Student: The target is a head-tail adaptor protein: MSVGRWLNRTLQVWRPVTVDDGYGGQETTLVRQEDDVRGKVDQPSASDRLLAQQAGAEHTHDVFLLPAADVARGDELRGGGQVLKVTSVVEPSSTRYRKAECKLIEREGA

The starting binder is: SDLIEELKGLSVRDQANVVIIFAASQGLLEEPEVSRLISRILRAYDNNEGGENDEEIERLAAQIVEAVERLAAQ

A model of the two together, with the target as the first chain:
Amino acid sequence: MSVGRWLNRTLQVWRPVTVDDGYGGQETTLVRQEDDVRGKVDQPSASDRLLAQQAGAEHTHDVFLLPAADVARGDELRGGGQVLKVTSVVEPSSTRYRKAECKLIEREGA
Amino acid sequence: SDLIEELKGLSVRDQANVVIIFAASQGLLEEPEVSRLISRILRAYDNNEGGENDEEIERLAAQIVEAVERLAAQ
Repeated sequence: MSVGRWLNRTLQVWRPVTVDDGYGGQETTLVRQEDDVRGKVDQPSASDRLLAQQAGAEHTHDVFLLPAADVARGDELRGGGQVLKVTSVVEPSSTRYRKAECKLIEREGA
Repeated sequence: SDLIEELKGLSVRDQANVVIIFAASQGLLEEPEVSRLISRILRAYDNNEGGENDEEIERLAAQIVEAVERLAAQ
């Protein structure tokens, strides 16, 4: 069976890093983490996208992750042509998975 | 298992996703028994207007966990 489009998507993890600029201000940049993570991205249907828009569109996707995945609130998960900003990480009592609640961010061209 | 008990507290959408990631975590996505069950749960989920397949999805999710745990123990 081929389940590749639903399963085991490899995602880059980009983590915000804030540094002082030397003048009392701060600059934030995204740093790609050394290890990619594997996850299952639960992508919305057309009707689900409409419902998410009605709910304010803060949470549009879920990413189901292996329990050891190093993913935190504020990270960007990049893969499959999408950029997903992690708004929260749900940790279940069973410790057999993690769920990243994400907002889709359209990627702008260079 | 403790995962089967936790599934009971999840939506059927989440149950389907969780059991797939669990199978992946054990390296068992390509096992014929597991892949057939995954195909069935996804089909039941896709055809679930108004929740008519909820009980079937719940049974399949438990079956996937049981199969994965049995195969991982070999």

Tutor: All structures and binding effects here come from a model, with nothing measured in the lab.

Student: The first step is L3Y/S39E. Binder Leu3 rests on target Arg96, and binder Ser39 has no steady partner. What happens?

Tutor: The pair is predicted to strengthen binding and becomes the current lead. Tyr3 stays on target Arg96, while Glu39 reaches target Trp6. The added packing may help, but the pose also shifts, so neither mutation earns sole credit.

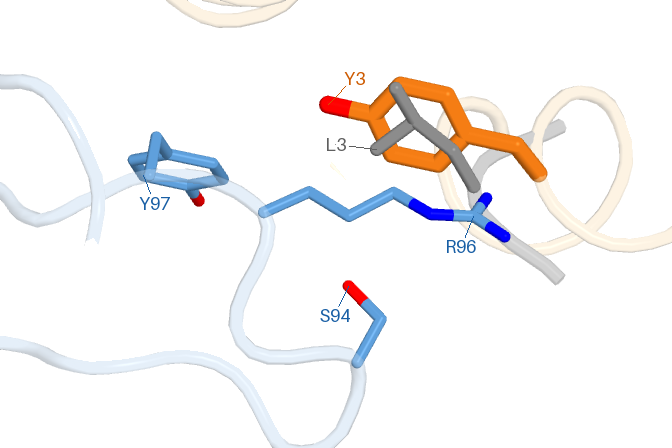
L3Y beside target Ser94, Arg96 and Tyr97, with the old side chain gray, the new one orange and target residues blue. These views use one predicted model apiece and draw its polar contacts as dashes; a bond that most other predictions lack is treated as absent in the text.

Student: Next is E6G/I21V/I38V. Glu6 hydrogen-bonds to target Ser94, Ile21 lies against target Phe64, Leu65, Leu66 and Tyr97, and Ile38 meets target Trp6.

Tutor: Predicted binding weakens sharply. Gly6 loses the hydrogen bond, Val21 keeps only target Phe64, and Val38 moves to target Val3. The smaller residues probably leave the interface underfilled.

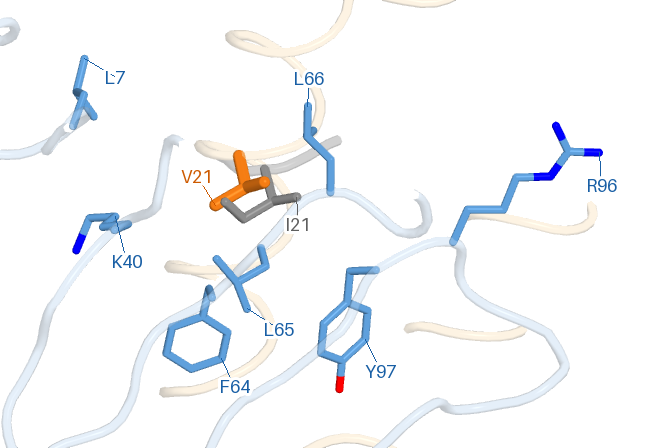
I21V near target Phe64, Leu65, Leu66 and Tyr97.

Student: What about I38L/E39T/L42Q? These third-helix residues all touch target Trp6.

Tutor: They are predicted to strengthen binding, giving a new lead. Leu38 and Gln42 still contact target Trp6, and Thr39 hydrogen-bonds to target Arg5. Together they may fit around the ring better.

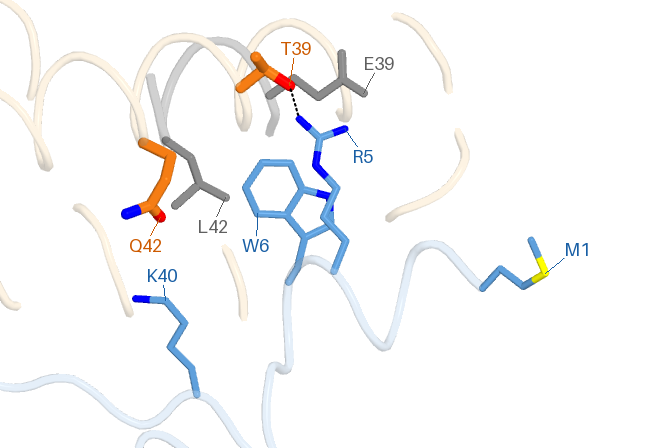
E39T/L42Q near target Arg5 and Trp6.

Student: And V18I/A24V/T39E? Val18 touches target Phe64 and Tyr97, Ala24 touches target Leu7, and Thr39 bonds to target Arg5.

Tutor: Predicted binding is about unchanged, so the lead stays. Ile18 keeps its partners, Val24 adds target Val3 and Leu66, and Glu39 forms a salt bridge with target Arg5. The contacts don't explain the lack of gain.

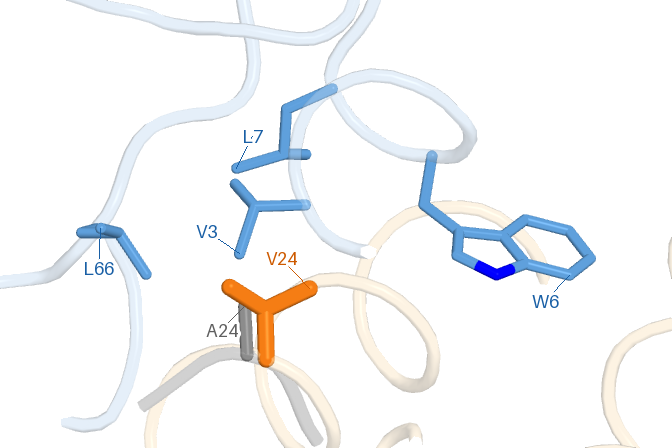
A24V near target Val3, Leu7 and Leu66.

Student: Then E6K/I21M/L38E changes the partners of target Ser94, the Phe64 patch and Trp6, respectively.

Tutor: This is predicted to weaken binding greatly. Lys6 loses the hydrogen bond, Met21 loses target Tyr97, and Glu38 leaves target Trp6. A carboxylate is probably a poor substitute for leucine against that ring.

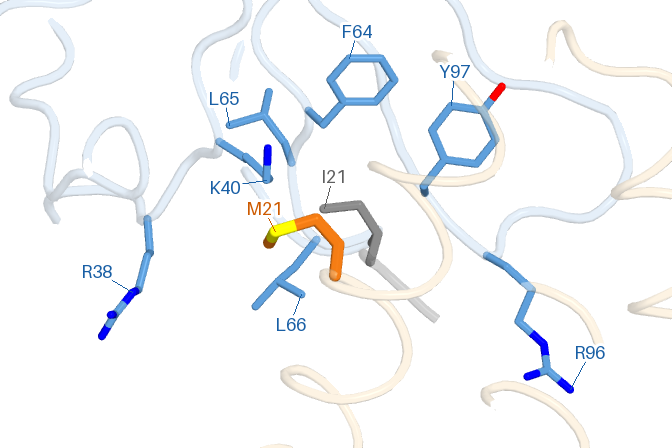
I21M near target Phe64, Leu66 and Tyr97.

Student: How does E6D/L38R/T39S fare? The old residues meet target Ser94, Trp6 and Arg5, in that order.

Tutor: The model predicts much weaker binding, with a shifted pose. Asp6 gains a salt bridge to target Arg96, but Arg38 and Ser39 find no lasting partners. Losing the third helix's contacts likely outweighs that bridge.

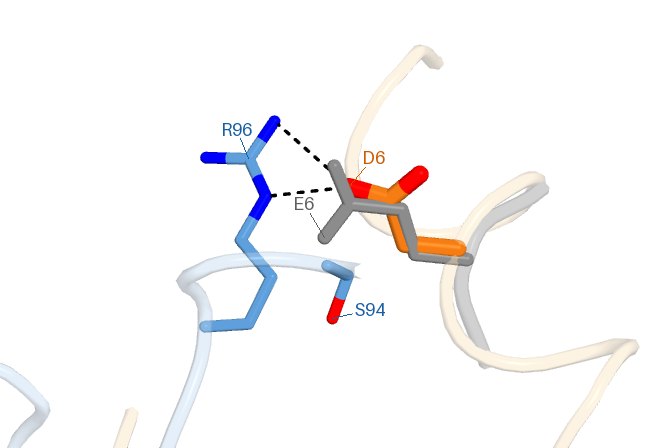
E6D near target Ser94 and Arg96, with the old binder overlaid on the new pose.

Student: Y3V/E6D alters the first helix, where Tyr3 touches target Arg96 and Glu6 bonds to target Ser94.

Tutor: Predicted binding holds roughly level, and the lead stands. Val3 keeps target Arg96, while Asp6 hydrogen-bonds to target Ser93 and Ser94. The shorter acid seems tolerated, suggesting the previous step's loss came from positions 38 and 39.

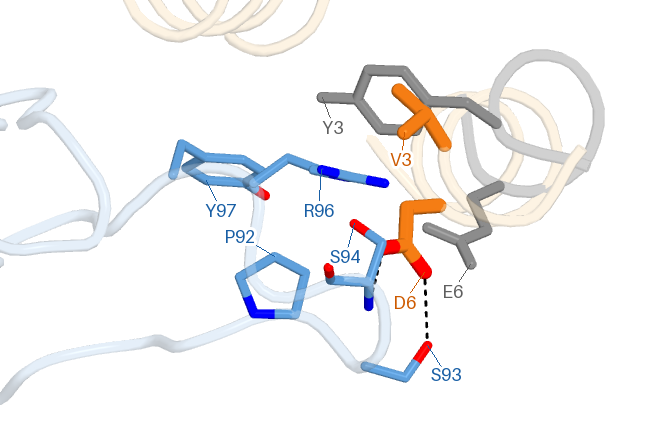
Y3V/E6D near target Ser93, Ser94 and Arg96.

Student: Now D14E/V18Y/E30H. Asp14 pairs with target Lys99 but sits near the like-charged target Asp62. Val18 touches target Phe64 and Tyr97, and Glu30 touches target Ser2.

Tutor: Binding is predicted to weaken substantially. Glu14 keeps the salt bridge and escapes the like charge, but Tyr18 trades target Phe64 for Arg96, and His30 loses contact. Tyrosine may be too bulky where valine and isoleucine fit.

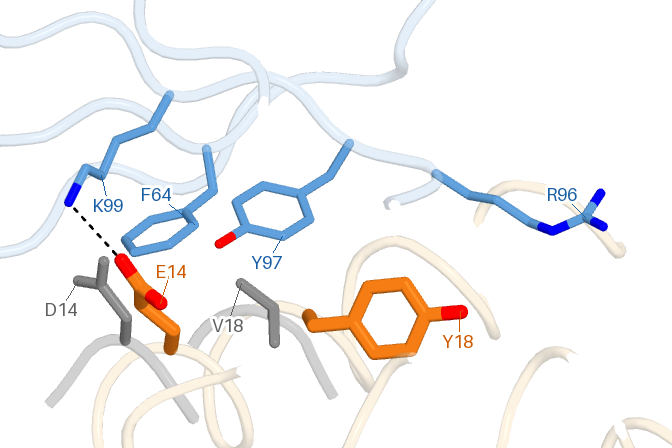
D14E/V18Y near target Phe64, Arg96, Tyr97 and Lys99.

Student: What of Y3K/E30R/Y45M? Tyr3 meets target Arg96, Glu30 meets target Ser2, and Tyr45 hydrogen-bonds to target Asp42.

Tutor: Predicted binding weakens steeply, and the binder docks differently. Lys3 lands on target Trp6, Arg30 has no steady partner, and Met45 only grazes target Arg96. Methionine cannot donate the lost hydrogen bond, and lysine may be repelled by target Arg96.

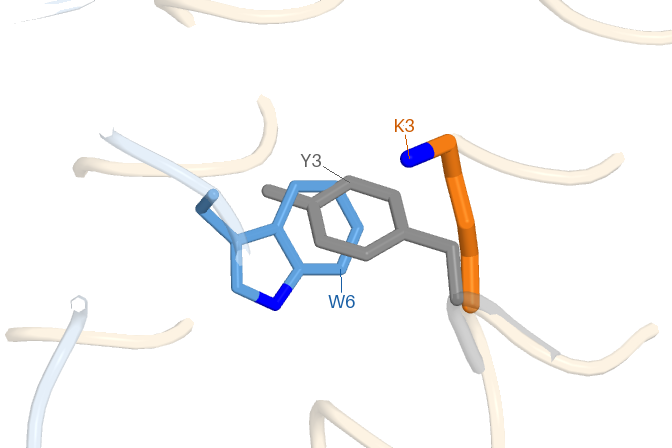
Y3K near target Trp6, with the old binder overlaid on the new pose.

Student: R13H/V18D/I20E lies in the second helix. Arg13 forms salt bridges with target Asp42 and Asp62, Val18 touches target Phe64 and Tyr97, and Ile20 touches target Trp6 and Lys40.

Tutor: These are predicted to weaken binding severely. No reliable pose emerges, so new contacts are unknown. Removing a positive charge while putting acids against aromatic rings is plausibly costly.

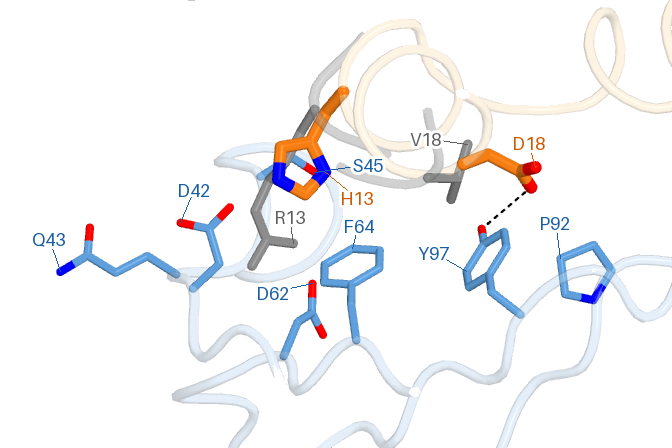
R13H/V18D near target Asp42, Asp62, Phe64 and Tyr97.

Student: And E6A/R13F/E49A? Glu6 bonds to target Ser94, Arg13 pairs with the target aspartates, and loop residue Glu49 has no regular partner.

Tutor: Far weaker binding is predicted, and the binder's placement is uncertain. Alanine and phenylalanine cannot supply the old polar interactions, which may be why.

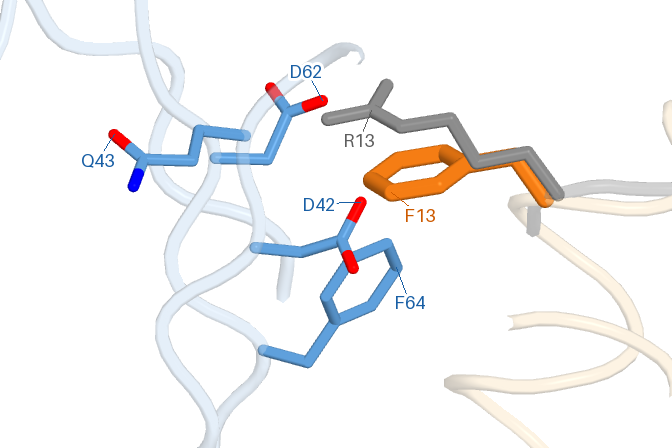
R13F near target Asp42 and Asp62, with the variant overlaid on the earlier pose.

Student: L29Q/E49V changes loop residues. Leu29 touches target Val3 and Trp6, while Glu49 is unengaged.

Tutor: There is little predicted change, so the lead is retained. Gln29 keeps target Trp6, and Val49 stays unengaged. Both positions appear forgiving.

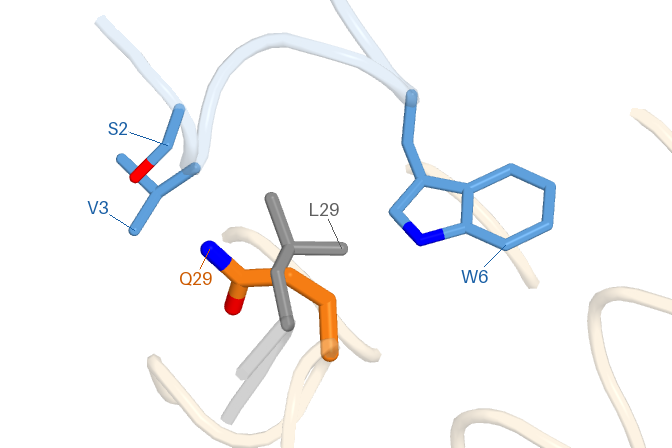
L29Q near target Ser2, Val3 and Trp6.

Student: What about A24V/E30K/L38I, whose old residues touch target Leu7, Ser2 and Trp6, respectively?

Tutor: The set is predicted to weaken binding considerably. Val24 now meets target Arg38, while Lys30 and Ile38 lack stable contacts. Val24 and Ile38 were each accommodated earlier, so Lys30 or the combination may be responsible.

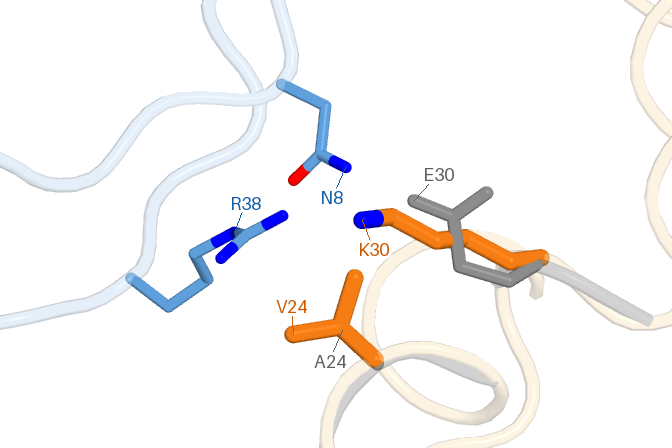
A24V/E30K with target Asn8 and Arg38, the old binder overlaid on the new pose.

Student: Next, R13Y/N17T/I21L. Arg13 pairs with the target aspartates, Asn17 hydrogen-bonds to target Lys40, and Ile21 covers the target's Phe64 patch.

Tutor: Modelled binding weakens drastically, without a trustworthy pose. That has accompanied every Arg13 replacement, suggesting its charge anchors the helix, though it never changes alone.

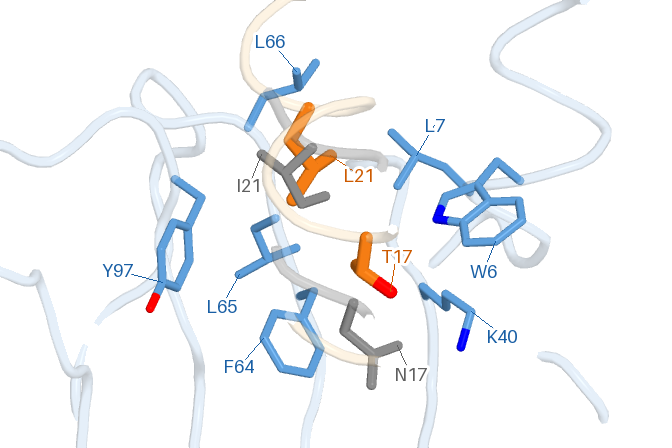
N17T/I21L near target Lys40, Phe64 and Leu66.

Student: How about I21L/E30Y/T39M? These replace the partners of the target's Phe64 patch, Ser2 and Arg5.

Tutor: Binding is predicted to weaken. Leu21 keeps the patch and adds target Leu7, Tyr30 hydrogen-bonds to target Arg5's backbone, and Met39 trades its hydrogen bond for packing on target Trp6. These contacts don't readily explain the loss.

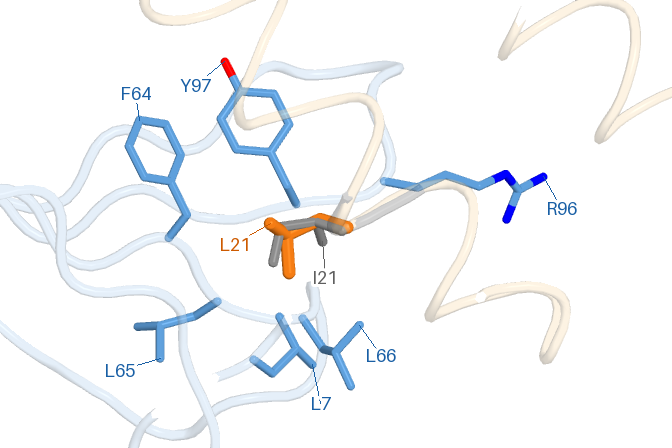
I21L near target Leu7, Phe64, Leu66 and Tyr97.

Student: And S25D/S35L/Y45H? Ser25 just brushes target Leu66, Ser35 brushes target Arg5 and Trp6, and Tyr45 bonds to target Asp42.

Tutor: The trio is predicted to strengthen binding and takes the lead. Asp25 settles against target Leu66 and Pro67, Leu35 reaches target Trp6, and His45 preserves the hydrogen bond. Firmer packing at the edges probably helps.

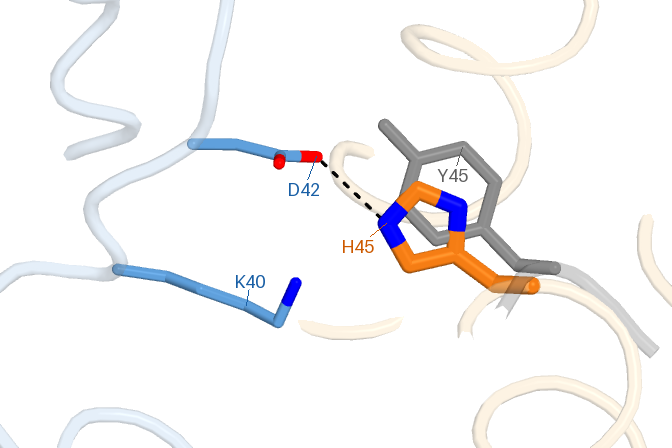
Y45H near target Lys40 and Asp42.

Student: Which design is best overall?

Tutor: This one, combining L3Y, S25D, S35L, I38L, S39T, L42Q and Y45H. It has a confidently modelled interface and is predicted to bind much more strongly than the start: SDYIEELKGLSVRDQANVVIIFAADQGLLEEPEVLRLLTRIQRAHDNNEGGENDEEIERLAAQIVEAVERLAAQ

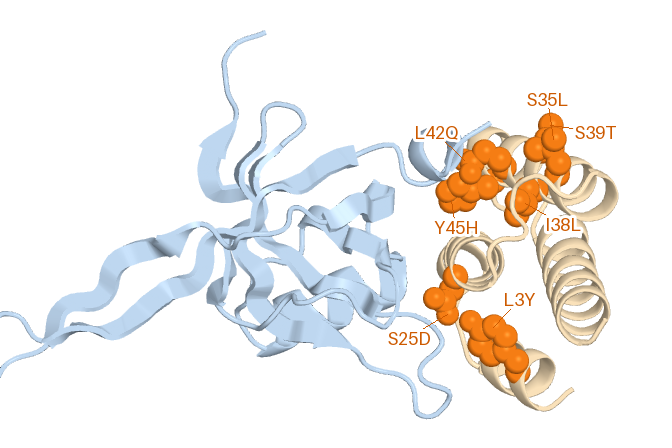
The final complex, with the target pale blue, the binder pale orange and side chains differing from the start as orange spheres.

Student: So what does this target want?

Tutor: The predictions favor a second helix with mid-sized hydrophobic residues, Val18 and Ile21, on the target's Phe64 patch, and Ile20 against target Trp6 and Lys40. Beside them, binder Arg13 pairs with target Asp42, Asp14 with target Lys99, and Asn17 with target Lys40.

They also favor binder leucines at 35 and 38, plus Gln42, around target Trp6. Binder position 45 suits a hydrogen-bond donor for target Asp42, position 6 an acid for target Ser94, and position 3 an uncharged residue against target Arg96.

Since the mutations come in groups, the warnings are inferences. In the binder, avoid replacing Arg13 or Glu30, shrinking Ile21, or putting a large ring at 18 or a charge at 18, 20 or 38.